The target is a secreted protein from Streptomycetaceae: MKLRSTLGACLGALTLVLSMTGSAQAAEGYFHYKYVDGWGQEQVVTLHDPQSGHCINLYAVGDDDGVPGYGPHNQTDTPVTVYLGANCEGASWRLKANGNPAKDTLELRSVRFGDPVG

The starting design is a 67-residue minibinder: QNKYYYSAKRIKKLLGLSEADYAQLRAVAEQDDDDEEFYVKAKGKTYRLKKIKKGNDVFFLAEVIGQ

Predicted starting complex, target first:
């Protein structure tokens, strides 16, 4: 059970839940994406309370030379921009907060939470 | 109406999108959600493509937003 290991997320200085400022304003909730591992199996990766305002290069999808991740699902309270390239570069698409899962044809290597949508 | 609606294929041709960017644009067209925005850099400009359904067809409203 991996969710219990989120003590840092839940308790992160109790700033939390409400959070706060500095660089550490988190998107509250869960962001998911998929990739195919070296054995050809589909894996789902979940980011819990990912940091907003920063480019996040997604673990497991390598750099621009590797196969990208796919099928993102934003279950956070914050819109996210997903990027086809690493380092928040390349074609991108904005996923609304708490949106539906994207189809697996939508690929990504990096994300940035907190694009203001007003 | 002066809106210019483009299919994903026409966007690919007009902007010279790479096959990877075009595949991504097609993936956006296939999503069930609507009213999301797609951004692509081409020729030193940033284009915002707003997905517009509907019926059985998907089009994009393209707008230059950065340079």
């Amino acid at each position: 059970m991996k969710l219990r290991s989120t003590l840092g997320a839940c308790l992160g200085a109790l700033t939390l839940v409400l959070s706060m400022t500095g660089s550490a304003q988190a998107a509250e909730g869960y962001f998911h994406y998929k990739y195919v591992d070296g054995w050809g199996q589909e894996q789902v990766v979940t980011l819990h309370d990912p940091q907003s305002g920063h480019c996040i290069n997604l673990y497991a999808v390598g750099d621009d030379d590797g196969v990208p991740g796919y099928g993102p699902h934003n279950q956070t309270d914050t819109p996210v921009t997903v990027y086809l390239g690493a380092n928040c570069e390349g074609a991108s698409w904005r996923l609304k907060a708490n949106g539906n899962p994207a189809k697996d044809t939508l690929e990504l290597r990096s994300v940035r939470f907190g694009d203001p949508v007003g | 109406q002066n809106k210019y609606y483009y299919s994903a294929k026409r966007i690919k041709k007009l902007l010279g999108l790479s096959e990877a960017d075009y595949a991504q644009l097609r993936a956006v067209a296939e999503q069930d959600d609507d009213d999301e925005e797609f951004y692509v850099k081409a020729k030193g400009k940033t284009y915002r493509l707003k997905k517009i359904k509907k019926g059985n067809d998907v089009f994009f409203l393209a707008e230059v937003i950065g340079q």

The site on the target centers on the strand running through Ser92, Trp93 and Arg94, with Val82, Tyr83 and Glu107 in other strands and Leu84, Ala91, Lys96, Lys103, Thr105 and Leu106 in the surrounding loops. No binder here has been made or tested, so structures and binding effects alike are predictions.

Each mutant is built on the best design so far, called the reference, and substitutions are always in the binder. The starting design is the first reference and has no reliably modelled binding mode.

## Mutant 1: positions 37 and 38

The Glu37→Arg + Phe38→His mutant's predicted affinity for the target decreases. The substitutions reverse a charge and make an aromatic side chain more polar in the binder's second strand. Neither design docks convincingly, so contacts cannot explain the drop.

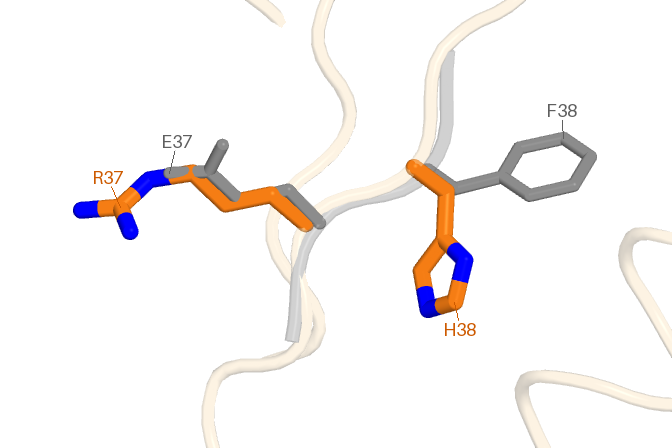
Glu37→Arg + Phe38→His, with the old binder laid onto the new pose and old side chains gray and new ones orange; target residues, blue in these close-ups, are too distant to appear. Only one of the repeated predictions is pictured each time, with dashes for its possible hydrogen bonds; a bond that most other predictions lack is treated as absent in the text.

## Mutant 2: positions 36 and 37

With Glu36→Phe + Glu37→Lys, the complex is likely looser than with the reference. Two acids in the second strand give way to a ring and a positive charge, but the binder's placement remains uncertain.

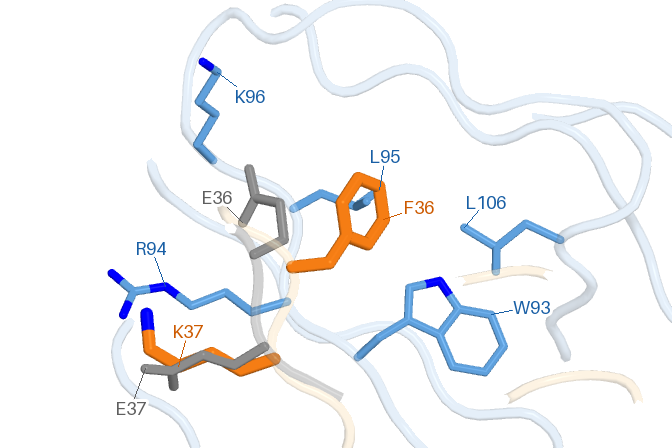
Glu36→Phe + Glu37→Lys near target Trp93, Arg94 and Lys96.

## Mutant 3: positions 20 and 21

Ala20→Met + Asp21→Phe shifts predicted binding unfavorably. The second helix gains hydrophobic bulk, with no dependable interface to show what it might touch.

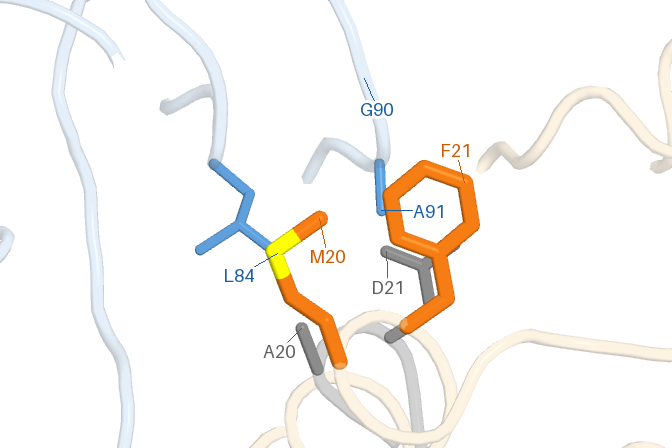
Ala20→Met + Asp21→Phe near target Leu84, Gly90 and Ala91.

## Mutant 4: position 24

The Gln24→Tyr mutant looks, by prediction, like a worse binder than the reference. Trading an amide for an aromatic ring on the second helix leaves the binding mode unresolved.

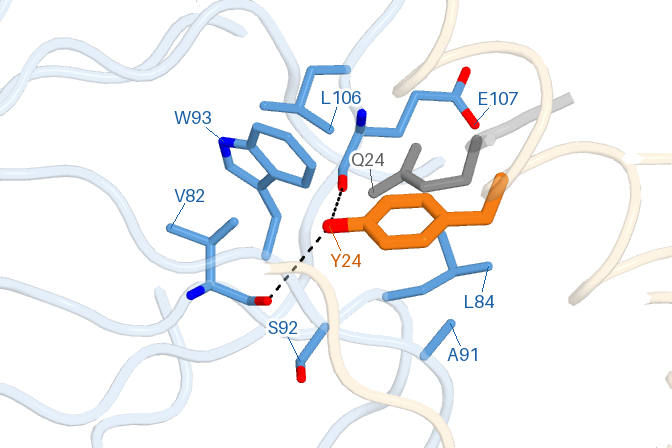
Gln24→Tyr near target Val82, Leu84 and Leu106.

## Mutant 5: positions 4, 31 and 36

For Tyr4→His + Gln31→Glu + Glu36→Gln, computed affinity decreases. These sit in the first strand, the loop after the second helix and the second strand, respectively. Again there are no trustworthy contacts to interpret, and the starting design remains the reference.

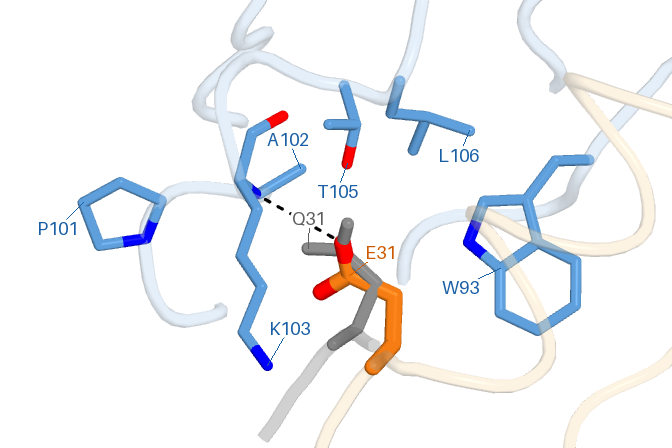
Gln31→Glu near target Lys103, Thr105 and Leu106.

## Mutant 6: positions 36, 37 and 39

The complex bearing Glu36→Thr + Glu37→Asp + Tyr39→Lys is likely tighter than with the reference. A defined interface now appears along the binder's second strand. Thr36 rests against target Trp93 and Arg94 and hydrogen bonds to the Arg94 backbone. Asp37 only grazes that target strand, while Lys39 makes a backbone-to-backbone hydrogen bond with target Ser92.

This suggests edge-to-edge strand pairing, which shorter side chains at 36 and 37 may permit, though no one substitution can be credited. All three carry forward.

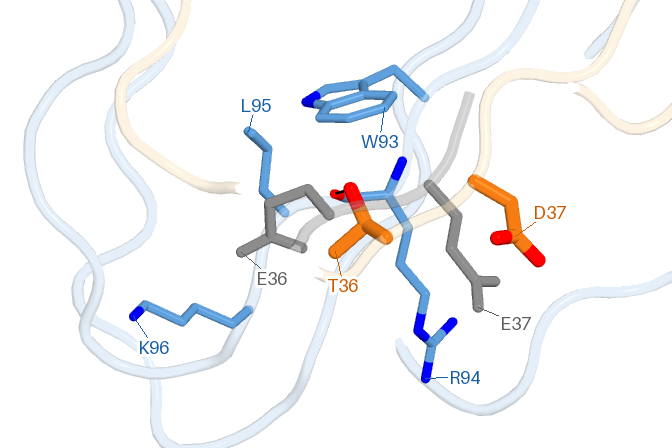
Glu36→Thr + Glu37→Asp near target Trp93, Arg94 and Lys96.

## Mutant 7: positions 31 and 37

Gln31→Met + Asp37→Glu shifts predicted binding very unfavorably, and the defined interface disappears. In the reference, the binder's loop residue Gln31 lies against target Ala102, Lys103 and Leu106 and hydrogen bonds to the Lys103 backbone. Methionine lacks the amide for that bond, a plausible cause, although the longer acid at 37 may also contribute.

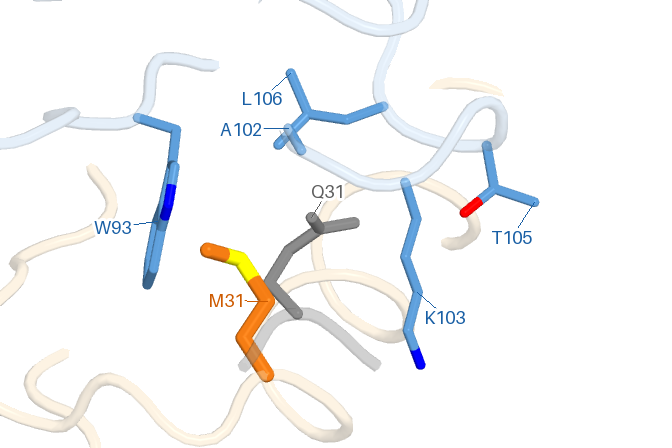
Gln31→Met near target Ala102, Lys103 and Leu106.

## Mutant 8: position 36

The Thr36→Ser mutant is predicted to be a better binder and becomes the reference. Serine keeps the packing on target Trp93 and Arg94 and the hydrogen bond to the Arg94 backbone. These unchanged contacts do not explain the gain, but dropping a methyl group while keeping the hydroxyl may ease a snug fit.

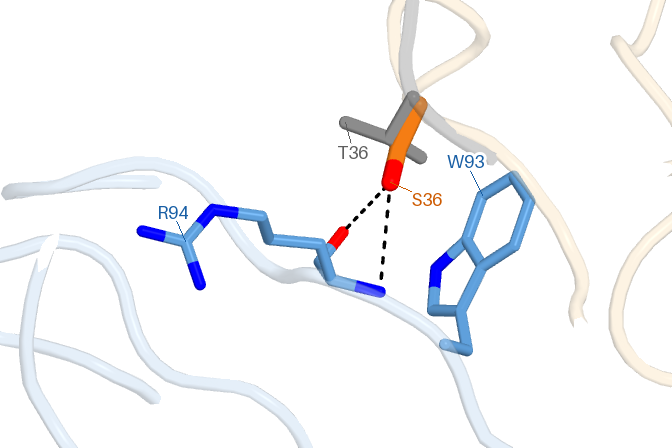
Thr36→Ser beside target Trp93 and Arg94.

## Mutant 9: positions 24 and 39

Predicted affinity falls sharply for Gln24→Tyr + Lys39→Gln, which no longer docks reliably. The reference's Gln24 touches target Leu84 and Glu107 and hydrogen bonds to the Glu107 backbone, while its Lys39 pairs with target Ser92. Glutamine could make that same main-chain bond, so any cost at 39 is probably indirect, and it cannot be separated from the change at 24.

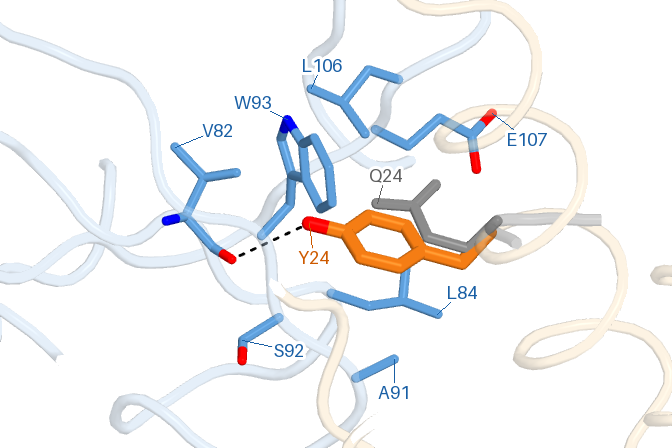
Gln24→Tyr near target Leu84, Leu106 and Glu107.

## Mutant 10: positions 33 and 39

With Asp33→Glu + Lys39→Arg, the complex is likely looser, although both charges are conserved. Arg39 retains the backbone bond to target Ser92. In the binder's loop, Asp33 sits against target Lys96, whereas Glu33 only brushes Lys96 and Asn100. That poorer fit may matter, as may arginine's bulk.

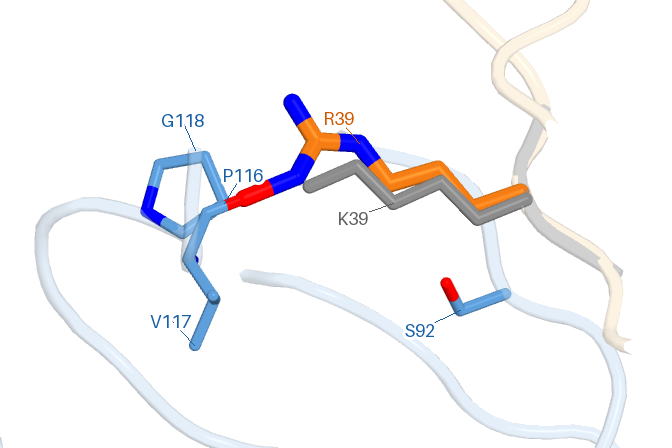
Lys39→Arg near target Ser92 and Pro116.

## Mutant 11: positions 27, 36 and 38

Ala27→Gln + Ser36→Glu + Phe38→Leu moves predicted binding far in the unfavorable direction, leaving no clear binding mode. All three alter reference contacts: Ala27 on the second helix meets target Thr105 and Leu106, Ser36 bonds to target Arg94, and Phe38 lies on target Ala91 and Trp93. Crowding at the two small positions or loss of the ring could each be responsible.

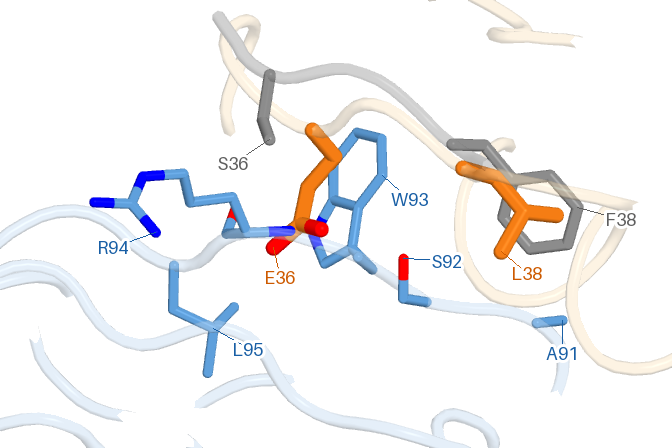
Ser36→Glu + Phe38→Leu, laid onto the earlier design's pose, near target Ala91, Trp93 and Arg94.

## Mutant 12: positions 32 and 36

The Asp32→Ala + Ser36→Glu mutant looks like a much worse binder in the prediction, and its placement becomes uncertain. Alanine cannot make the salt bridge from the binder's loop to target Lys103. Glutamate also replaces the hydroxyl at 36 with a long, charged side chain, so the salt bridge's own worth stays unknown.

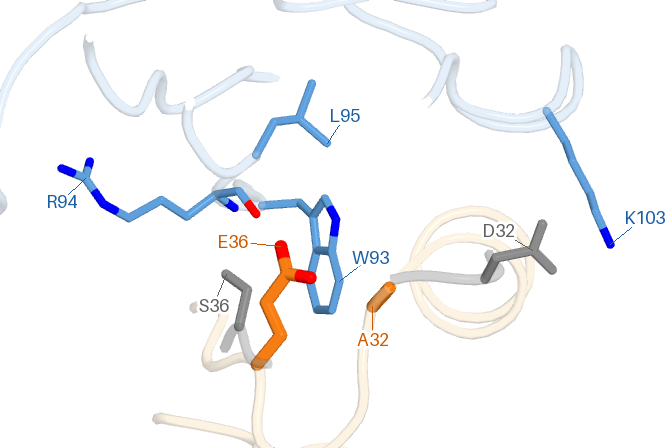
Asp32→Ala + Ser36→Glu, laid onto the earlier design's pose, near target Trp93, Arg94 and Lys103.

## Mutant 13: positions 36 and 65

The Ser36→Ile + Ile65→Val mutant's computed affinity decreases steeply, and the interface dissolves. Ile65, in a loop near the binder's C-terminus, has no consistent target contact, making position 36 the likelier cause. Isoleucine is bulkier than serine and has no hydroxyl to offer the target's Arg94 backbone.

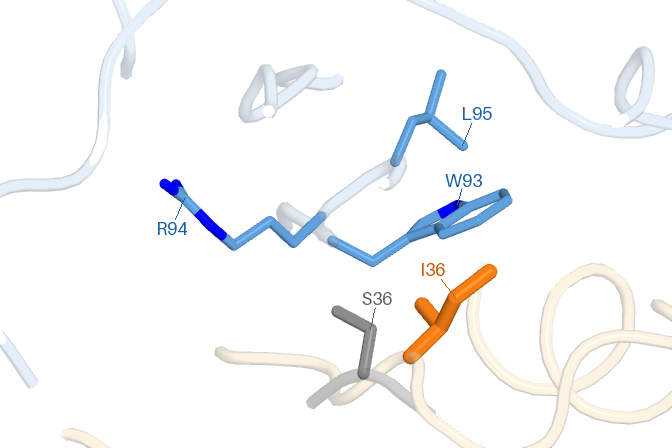
Ser36→Ile near target Trp93, Arg94 and Leu95.

## Mutant 14: positions 24, 35 and 38

The complex with Gln24→Ile + Asp35→Glu + Phe38→Leu is likely far looser, with no settled arrangement. Asp35, in the second strand, makes no lasting target contact, so the other two are stronger suspects. Isoleucine cannot reproduce Gln24's bond to target Glu107, and leucine offers less flat surface to target Trp93 than phenylalanine does.

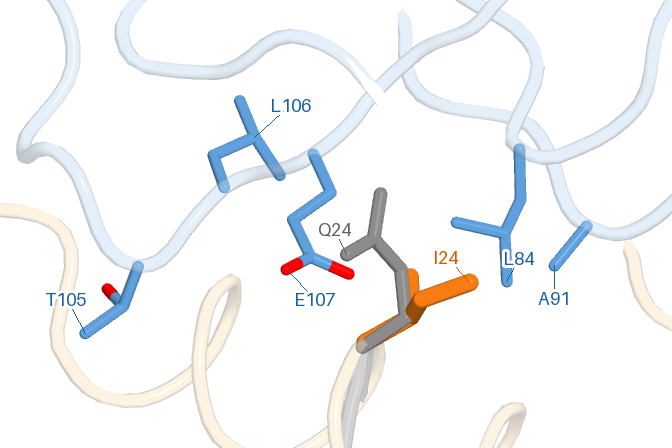
Gln24→Ile, laid onto the earlier design's pose, near target Leu84, Leu106 and Glu107.

## Mutant 15: positions 24 and 37

Gln24→Tyr + Asp37→Leu shifts predicted binding very favorably, and this mutant becomes the reference. Tyr24 gives up the bond to target Glu107 for one to the Val82 backbone, and packs among target Leu84, Ala91, Ser92 and Leu106. That largely nonpolar patch suits a ring tipped with a hydroxyl.

Where Asp37 made only glancing contact, Leu37 forms a backbone-to-backbone hydrogen bond with target Arg94, perhaps because leucine adopts strand geometry more readily. The binder's Asp34 also gains a backbone hydrogen bond to target Lys96, while its Ala27 loses contact with target Leu106.

Tyr24 fares badly in mutants 4 and 9, so its value appears to depend on context, possibly on a well-paired second strand. Leu37 is never tried alone, so the credit belongs to the pair.

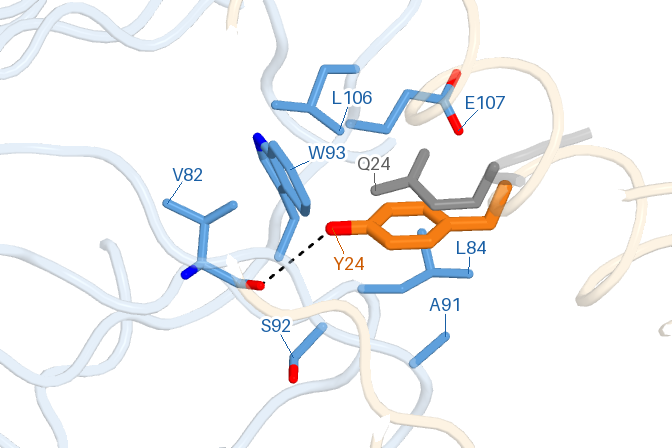
Gln24→Tyr near target Val82, Leu84, Ala91, Ser92 and Leu106.

## Mutant 16: position 36

The Ser36→Tyr mutant is expected to be a far worse binder than the reference. Serine's contact with target Trp93 and its bond to the Arg94 backbone give way to an uncertain binding mode. Tyrosine has a hydroxyl too, but at the end of a large ring, which suggests that size and reach both matter here.

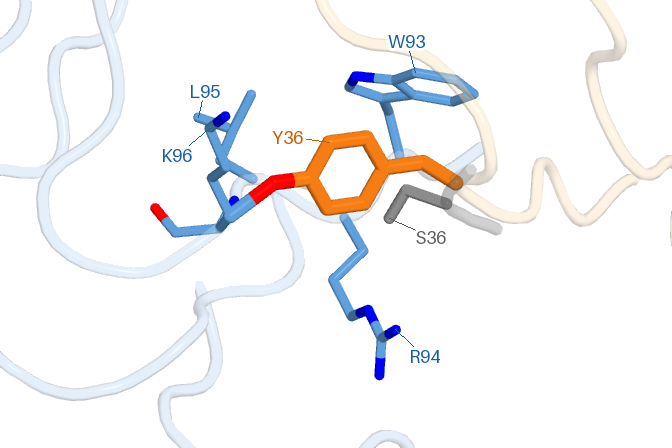
Ser36→Tyr near target Trp93, Arg94 and Lys96.

## Mutant 17: positions 24, 39 and 57

For Tyr24→Gln + Lys39→Tyr + Asp57→Tyr, predicted affinity drops heavily and reliable docking is lost. The first substitution removes the ring that bonds to target Val82 and packs on Leu84 and Leu106. The second adds a ring where the binder pairs with target Ser92. Asp57, in the fourth strand, has no regular target contact, so the two reversions are the likelier causes.

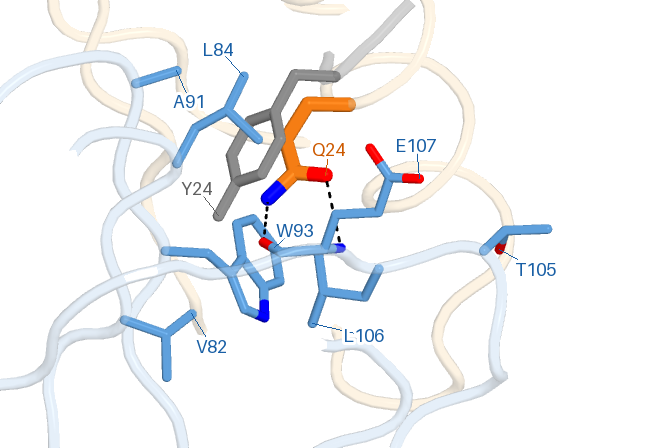
Tyr24→Gln near target Val82, Leu84 and Leu106.

## What the target wants

The best design is mutant 15, predicted to bind far better than the start and with a confidently modelled interface. It carries Gln24→Tyr + Glu36→Ser + Glu37→Leu + Tyr39→Lys: QNKYYYSAKRIKKLLGLSEADYAYLRAVAEQDDDDSLFKVKAKGKTYRLKKIKKGNDVFFLAEVIGQ

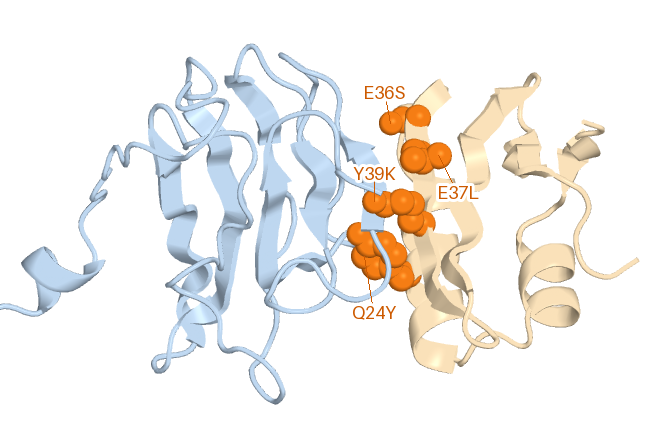
The final complex, with the target pale blue, the binder pale orange and side chains that differ from the start as orange spheres.

The predictions favor a binder strand paired with target Ser92 to Arg94. The clearest preference is a small hydroxyl side chain at binder position 36, serine ahead of threonine. Leu37 and Lys39 supply backbone bonds, and Phe38, Val28, Val40 and Lys51 cover target Ala91 and Trp93 between them.

On the second helix, they favor tyrosine at 24 when leucine accompanies it at 37, with a small Ala27 against target Thr105. The binder's polar Glu30, Gln31, Asp32 and Asp34 hold target Lys103, Thr105 and Lys96 through hydrogen bonds and a salt bridge.

Above all, the predictions argue against bulky or charged side chains at 36. Replacing Gln31, Asp32, Phe38 or Lys39 also looks risky, though those positions change only alongside other substitutions.